# Side-chain replacements in a minibinder against a bacterial phosphoesterase

Target, a bacterial phosphoesterase: MKVGILSDSHDHLTNLRKAVEALNDSGVGYAIHAGDFVAPFVANELQKLRCPLMGVFGNNDGERLGLLARFKAFNAEVKVQPAFVEWDGKRFVVVHEGDLVEALAQSGQFAGVIYGHTHAVDIRRTANGCLIINPGEVCGWLTGKATVALLDTDTLQVQLVEL

Starting minibinder, 91 residues: RTRRERLAEYLGISLDTAEMLLDELEAAYAAGDEERAGEDRSFIRLYIREFEEWYVKFIAEVGDPDSPEARALRARFERLRARFERIERAR

Co-folded model of the target and the binder:
Amino acid sequence: MKVGILSDSHDHLTNLRKAVEALNDSGVGYAIHAGDFVAPFVANELQKLRCPLMGVFGNNDGERLGLLARFKAFNAEVKVQPAFVEWDGKRFVVVHEGDLVEALAQSGQFAGVIYGHTHAVDIRRTANGCLIINPGEVCGWLTGKATVALLDTDTLQVQLVEL
Amino acid sequence: RTRRERLAEYLGISLDTAEMLLDELEAAYAAGDEERAGEDRSFIRLYIREFEEWYVKFIAEVGDPDSPEARALRARFERLRARFERIERAR
Repeated sequence: MKVGILSDSHDHLTNLRKAVEALNDSGVGYAIHAGDFVAPFVANELQKLRCPLMGVFGNNDGERLGLLARFKAFNAEVKVQPAFVEWDGKRFVVVHEGDLVEALAQSGQFAGVIYGHTHAVDIRRTANGCLIINPGEVCGWLTGKATVALLDTDTLQVQLVEL
Repeated sequence: RTRRERLAEYLGISLDTAEMLLDELEAAYAAGDEERAGEDRSFIRLYIREFEEWYVKFIAEVGDPDSPEARALRARFERLRARFERIERAR
């Protein structure tokens, strides 16, 4: 299955629309948002996804009830980190900040760790074989490069897509 | 677009959204819609925090907090915050 991974949209609705289009065109069966949406208005674009969405709250997501209410309307889920998901018998953990990423990856409990917050792409594999995935920022406000990641859950390969 | 221009754009969007929410808050109070008013207040506080955080990033990029662009954004933010305070006091 293909999984779309995005993060740090920070209300850039134009880029978020491009991200949704790229994920839908890629035929993803699931989407992960690693946090910092920020305003509930992002639901106007995210509701156009043709797959389920699960996200975690980021450090700037101060309107949690508003996000929950808007996302519930289109069968999306936003959780307090850490959040767990399993695809093809492979367990992943989703966090926003990177402080625990190395410890989680070295625990032996996960096929991969997905995070955000830094706005910097980080796609690598630890010595024990765990994936670490930061898709970069959808917003492009900090780096000027707007990206999402595509994960193949069968092969554990990750492709970066520039928007 | 430069990093300066991108950060200024985000600050502008944040202020535009907060101003719209202040209009909505006044309408909610006039209608006696306490649930909508509560949501609007929370969103306005969110955008005040967003502006404060990202304005620091913008100033770091510009290097001069007293440039015309920096002053204009700051003045607009202070007017918005003062308006919010006035609306809340009148309640």

The target site combines loops, carrying Asp11, Glu63 and Trp141, with helical surface around Pro40, Phe41 and Gly66. The binder meets it with helices 1 and 2. All structures and binding outcomes here are computed, and only experiments could confirm them.

Each mutant is built on and compared with the parent, the best design so far. Replacements are always in the binder.

## 1. Tyr10→Ser

Tyr10, in helix 1, rests against target His10 and Trp141. With serine here, the model finds binding less likely, and the parent stays. The mutant has no reliable placement on the target. Serine is probably too small to cover the aromatic surface that the tyrosine ring meets.

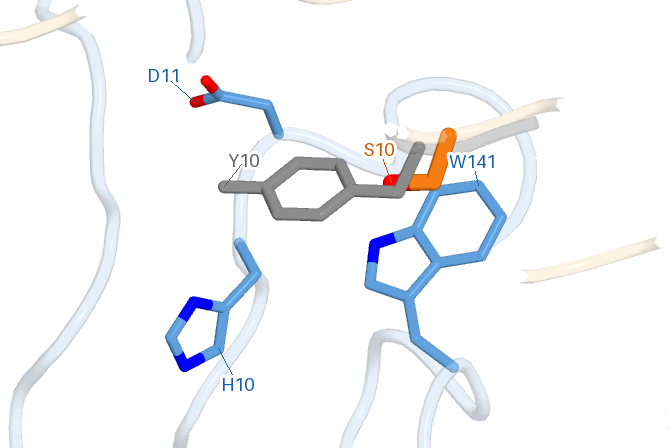
Tyr10→Ser laid onto the parent's pose, with the old side chain gray, the new one orange, and target His10, Asp11 and Trp141 blue. Throughout, dashed lines are the polar contacts of just the one model drawn; the discussion ignores those that don't recur across predictions.

## 2. Arg6→Glu and Phe43→Leu

Arg6, in helix 1, hydrogen-bonds to the backbone of target Gly140 and lies against Trp141 and Gly144. Phe43, in helix 2, contacts target Pro40, Glu63 and Gly66.

This mutant is less likely to bind, by the model, and is dropped. Its position is uncertain. Glutamate cannot donate arginine's hydrogen bond and leucine offers less surface than phenylalanine, so either could be responsible.

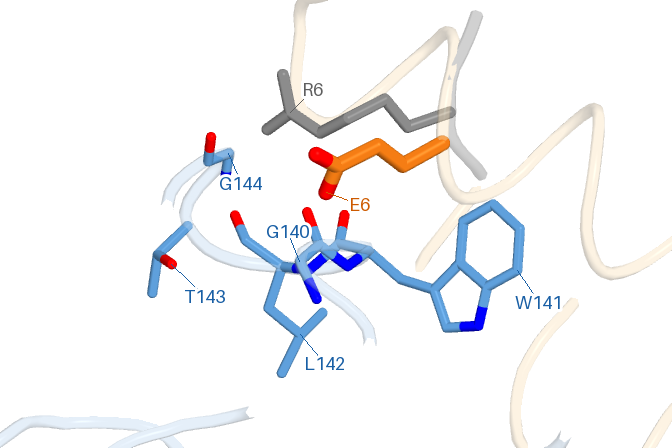
Arg6→Glu laid onto the parent's pose, beside target Gly140 through Gly144.

## 3. Tyr47→Phe

Tyr47, in helix 2, hydrogen-bonds to target Asp11 and touches Ala39. The predicted likelihood of binding falls, so tyrosine stays. No dependable complex emerges. Since only the hydroxyl is removed, its bond to the target carboxylate appears important.

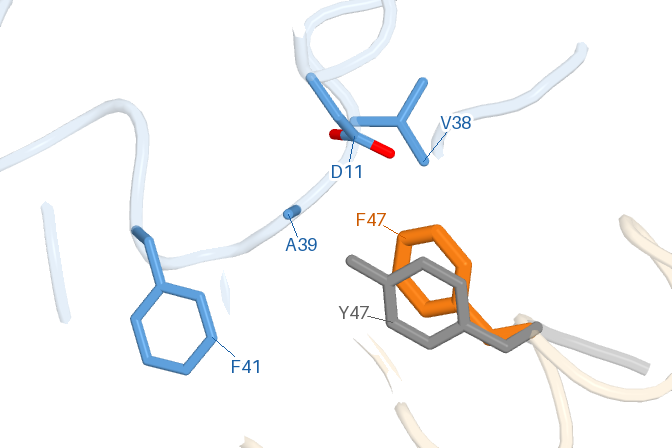
Tyr47→Phe near target Asp11, Val38, Ala39 and Phe41.

## 4. Trp54→Phe

Trp54, in helix 2, sits against target His10, His119, Trp141 and Leu142. The model finds the mutant about as likely to bind as the parent, which is retained.

Phenylalanine keeps only target His10 and Leu142. Elsewhere, binder Glu39 and Arg49 gain salt bridges to target Arg70 and Glu63, respectively, and binder Glu50 hydrogen-bonds to target His10, while binder Phe43 and Glu50 lose some packing. These gains and losses may cancel.

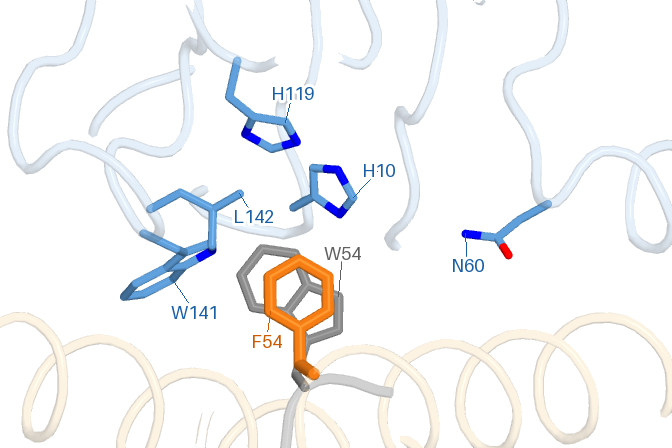
Trp54→Phe among target His10, Asn60, His119, Trp141 and Leu142.

## 5. Arg6→Met and Ser42→Val

Arg6 holds the target's Gly140 backbone, while Ser42, in helix 2, hydrogen-bonds to target Glu63. By the model, binding becomes less likely, and neither replacement is kept. The binder cannot be placed with confidence. Both new side chains are nonpolar, so the loss of either hydrogen bond could explain this.

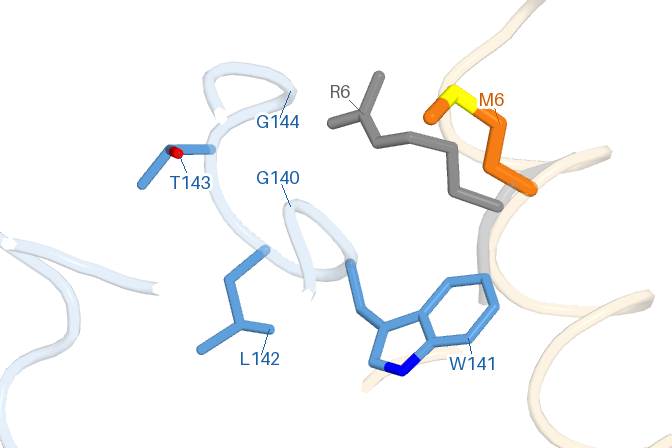
Arg6→Met laid onto the parent's pose, next to target Gly140 through Gly144.

## 6. Arg6→Leu and Arg49→His

Arg6 lies along the target's Trp141 loop, whereas Arg49, in helix 2, only grazes target Gly62. The parent stands, as the mutant is predicted to be less likely to bind. Its contacts are unresolved. Losing Arg6, the more engaged residue, is the more plausible cause, though the pair does not isolate it.

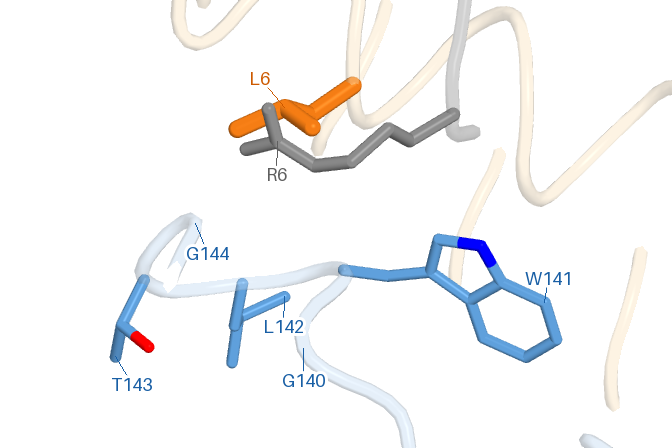
Arg6→Leu beside target Gly140 through Gly144.

## 7. Tyr47→Leu

The parent's Tyr47 touches target Ala39 and offers its hydroxyl to target Asp11. Leucine makes binding less likely in the model and is discarded. No well-defined arrangement is found. Like phenylalanine, leucine cannot hydrogen-bond through its side chain, which suggests that hydrophobic bulk alone is insufficient here.

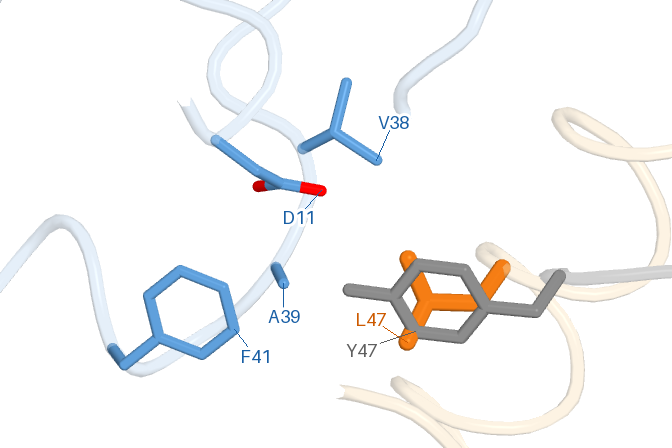
Tyr47→Leu near target Asp11, Val38, Ala39 and Phe41.

## 8. Tyr10→Phe and Glu50→Ser

Tyr10 contacts target His10 and Trp141, and Glu50, in helix 2, hydrogen-bonds to target Asn60. This mutant is more likely to bind, by the model, and becomes the parent.

Phe10 stays against target Trp141, Ser50 makes no lasting contact, and the binder shifts. Binder Ile13 now touches target Asp11, binder Thr17 hydrogen-bonds to that aspartate, and binder Leu21 reaches target Pro40. Binder Arg3 and Arg6 lose their respective bonds to the target backbone at Leu142 and Gly140, and binder Glu9 stops packing against target Trp141. The new seating may explain the gain, but neither replacement can be credited alone.

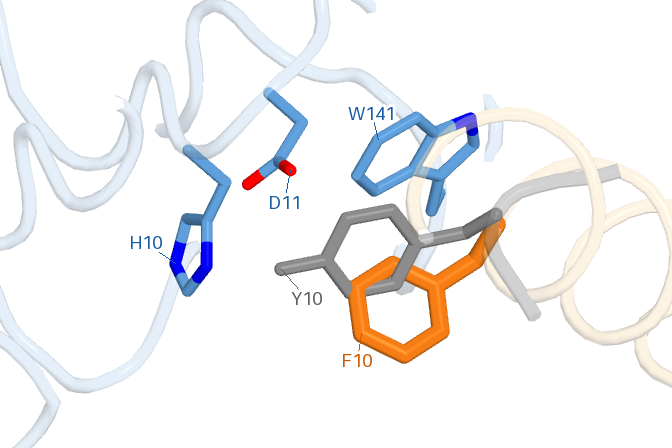
Tyr10→Phe beside target His10, Asp11 and Trp141.

## 9. Arg6→Gln and Thr17→Val

Arg6 now hydrogen-bonds to the backbone of target Trp141 and Leu142. Thr17, in helix 1, bonds to target Asp11 and touches Phe41.

The model makes this mutant far less likely to bind, and it is set aside. No trustworthy binding geometry remains. Glutamine is shorter than arginine and valine lacks a hydroxyl, so helix 1 may lose its polar hold at both positions.

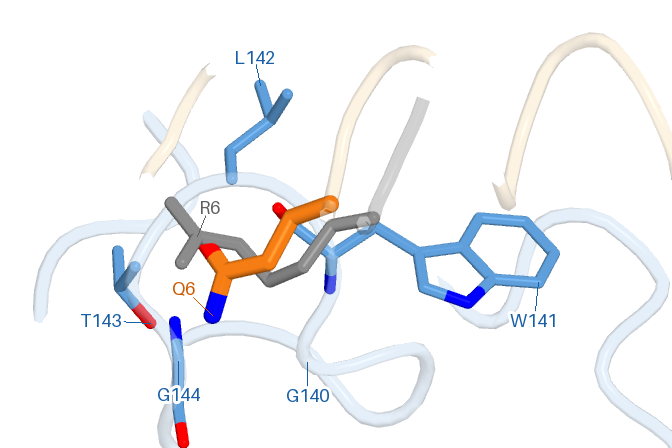
Arg6→Gln alongside target Gly140 through Gly144.

## 10. Thr17→Val

Here Thr17, the partner of target Asp11 and Phe41, is replaced alone. Binding is less likely by the model, so threonine stays.

Val17 fits against target Asp11, Ala39 and Phe41 but makes no hydrogen bond. Because the side chains are similar in shape, the hydroxyl probably matters. The steeper fall in mutant 9 suggests that Arg6→Gln adds a cost there.

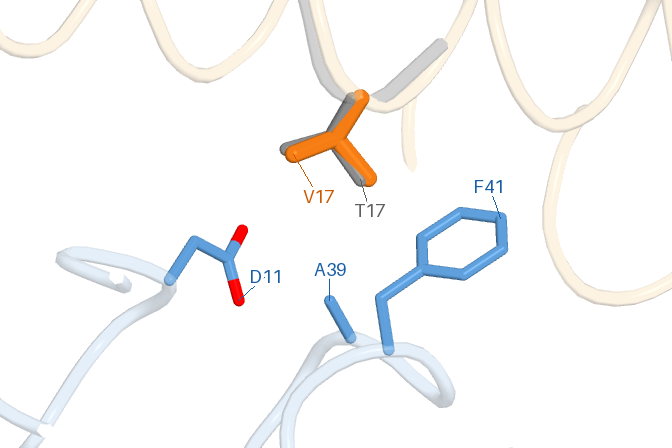
Thr17→Val near target Asp11, Ala39 and Phe41.

## 11. Ile13→Val

Ile13, in helix 1, touches target Asp11 and Trp141. Valine raises the predicted likelihood of binding and is carried forward.

Val13 keeps both partners, and binder Glu9 again packs against target Trp141. Valine's shape may let the helix settle more comfortably, although the contacts change too little to establish a cause.

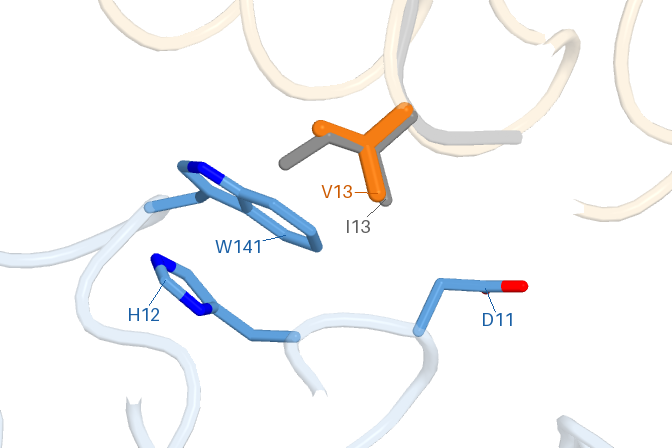
Ile13→Val beside target Asp11, His12 and Trp141.

## 12. Glu39→Phe and Tyr55→Trp

Both positions are in helix 2, where Glu39 only brushes target Ala69 and Tyr55 has no persistent target contact. The model judges the mutant more likely to bind, making it the new parent.

Phe39 lies across target Leu65, Gly66 and Ala69, while Trp55 remains unengaged. Target Glu63 regains a hydrogen bond from binder Ser42 and loses contact with binder Leu46. An aromatic ring covering a nonpolar helical patch is a plausible explanation, but an indirect effect of Trp55 cannot be excluded.

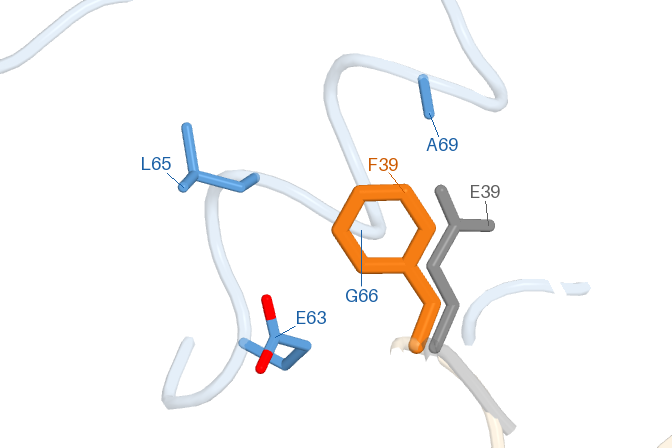
Glu39→Phe near target Glu63, Leu65, Gly66 and Ala69.

## 13. Val13→Leu

Val13 rests against target Asp11 and Trp141. With leucine, the modelled likelihood of binding is essentially unchanged, and valine is retained.

Leu13 touches target His12 instead. Binder Leu7 and Trp54 gain contact with target Trp141 as binder Glu9 loses it, and binder Ser42 gives up its bond to target Glu63. The exchanges seem to balance. Leucine is as large as isoleucine, so size alone is unlikely to explain mutant 11.

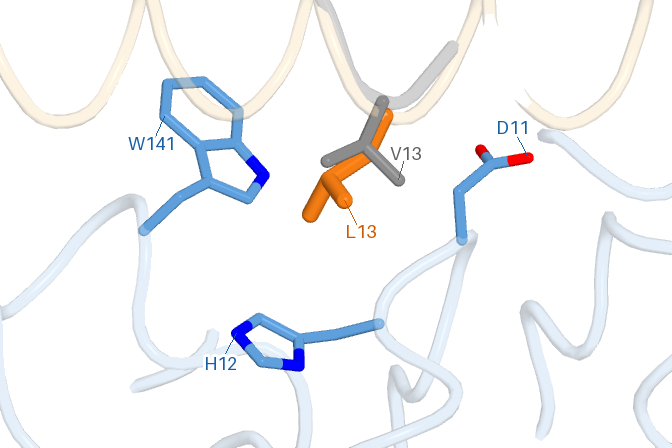
Val13→Leu beside target Asp11, His12 and Trp141.

## 14. Ser14→Arg

Ser14, in helix 1, scarcely reaches target Asp11. By the model, the arginine mutant is more likely to bind, and it takes over as parent.

Arg14 lies against target Asp11 and forms a salt bridge with it, while binder Glu9 loses its packing against target Trp141. The longer, positive side chain probably helps by complementing a carboxylate that serine could hardly engage.

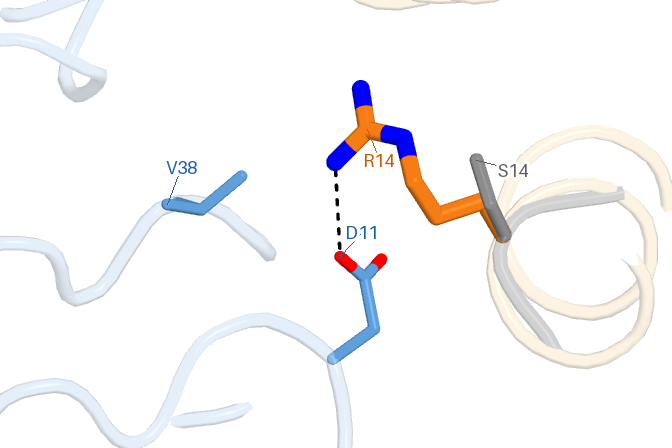
Ser14→Arg near target Asp11 and Val38.

## 15. Arg6→Thr and Phe10→Trp

Arg6 bonds to the backbone of target Trp141 and Leu142 and touches Gly144, while Phe10 leans on target Trp141. Binding becomes much less likely in the model, and the parent is kept.

Thr6 retains only packing against target Trp141, and Trp10 touches target His10 and Trp141. The lost backbone bonds are a likely cause, though the bulkier ring at position 10 may also contribute.

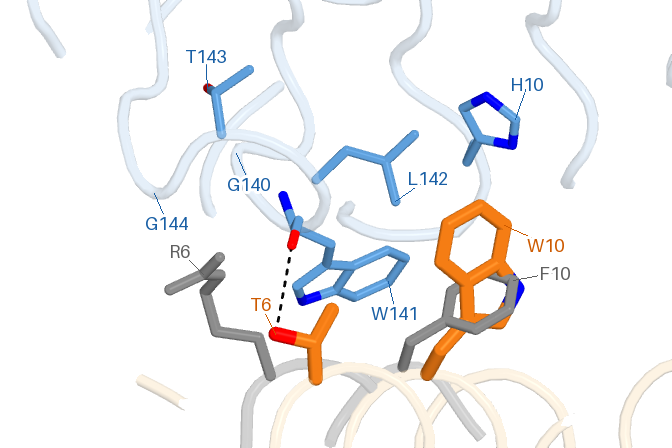
Arg6→Thr and Phe10→Trp with target His10 and Gly140 through Gly144.

## 16. Asp40→Pro and Phe43→Ala

In helix 2, Asp40 forms a salt bridge with target Arg70, and binder Phe43 nestles among target Pro40, Glu63, Gly66 and Leu67. The mutant is far less likely to bind, by the model, and is not kept.

It finds no convincing position on the target. Proline removes the charge and may distort the helix, while alanine removes the ring. Their effects cannot be separated.

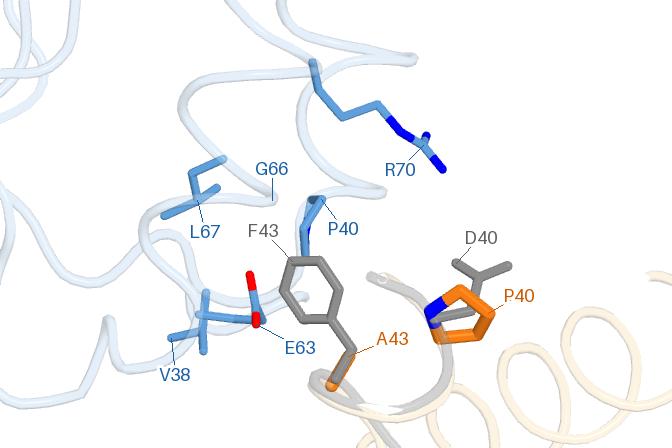
Asp40→Pro and Phe43→Ala with target Val38, Pro40, Glu63, Gly66, Leu67 and Arg70.

## The best design

Mutant 14 is the best overall and is predicted to be far more likely to bind than the start, with a confidently modelled interface. It carries Tyr10→Phe, Ile13→Val, Ser14→Arg, Glu39→Phe, Glu50→Ser and Tyr55→Trp.

Final sequence: RTRRERLAEFLGVRLDTAEMLLDELEAAYAAGDEERAGFDRSFIRLYIRSFEEWWVKFIAEVGDPDSPEARALRARFERLRARFERIERAR

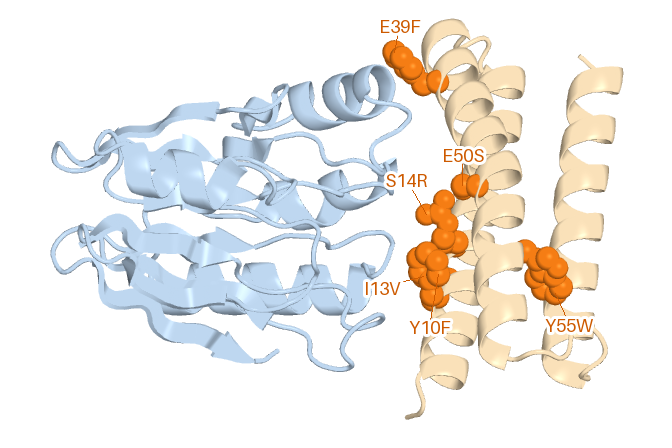
The whole final complex, with the target pale blue, the binder pale orange and the side chains that differ from the start as orange spheres.

## What this target wants from a binder

The predictions favor surrounding target Asp11 with hydrogen-bond donors and positive charge, supplied by binder Arg14, Thr17 and Tyr47. Each is supported by a single replacement.

At the target's Trp141 loop, they favor binder Arg6 to reach the backbone, phenylalanine at position 10, and valine or leucine at 13. Every mutant lacking Arg6 fares worse, although each also carries another replacement. Binder position 54 tolerates phenylalanine in the starting design.

On the target's helices, the favored design places binder Phe39 and Phe43 around target Gly66, and binder Met20 and Leu21 against target Phe41. Binder Glu24 and Asp40 pair with target Arg70. These preferences rest on paired replacements or modelled contacts alone.

The predictions argue against nonpolar side chains at binder positions 17 and 47 and against serine at 10. Less certainly, they discourage shortening Arg6, shrinking Phe43 or putting proline at position 40.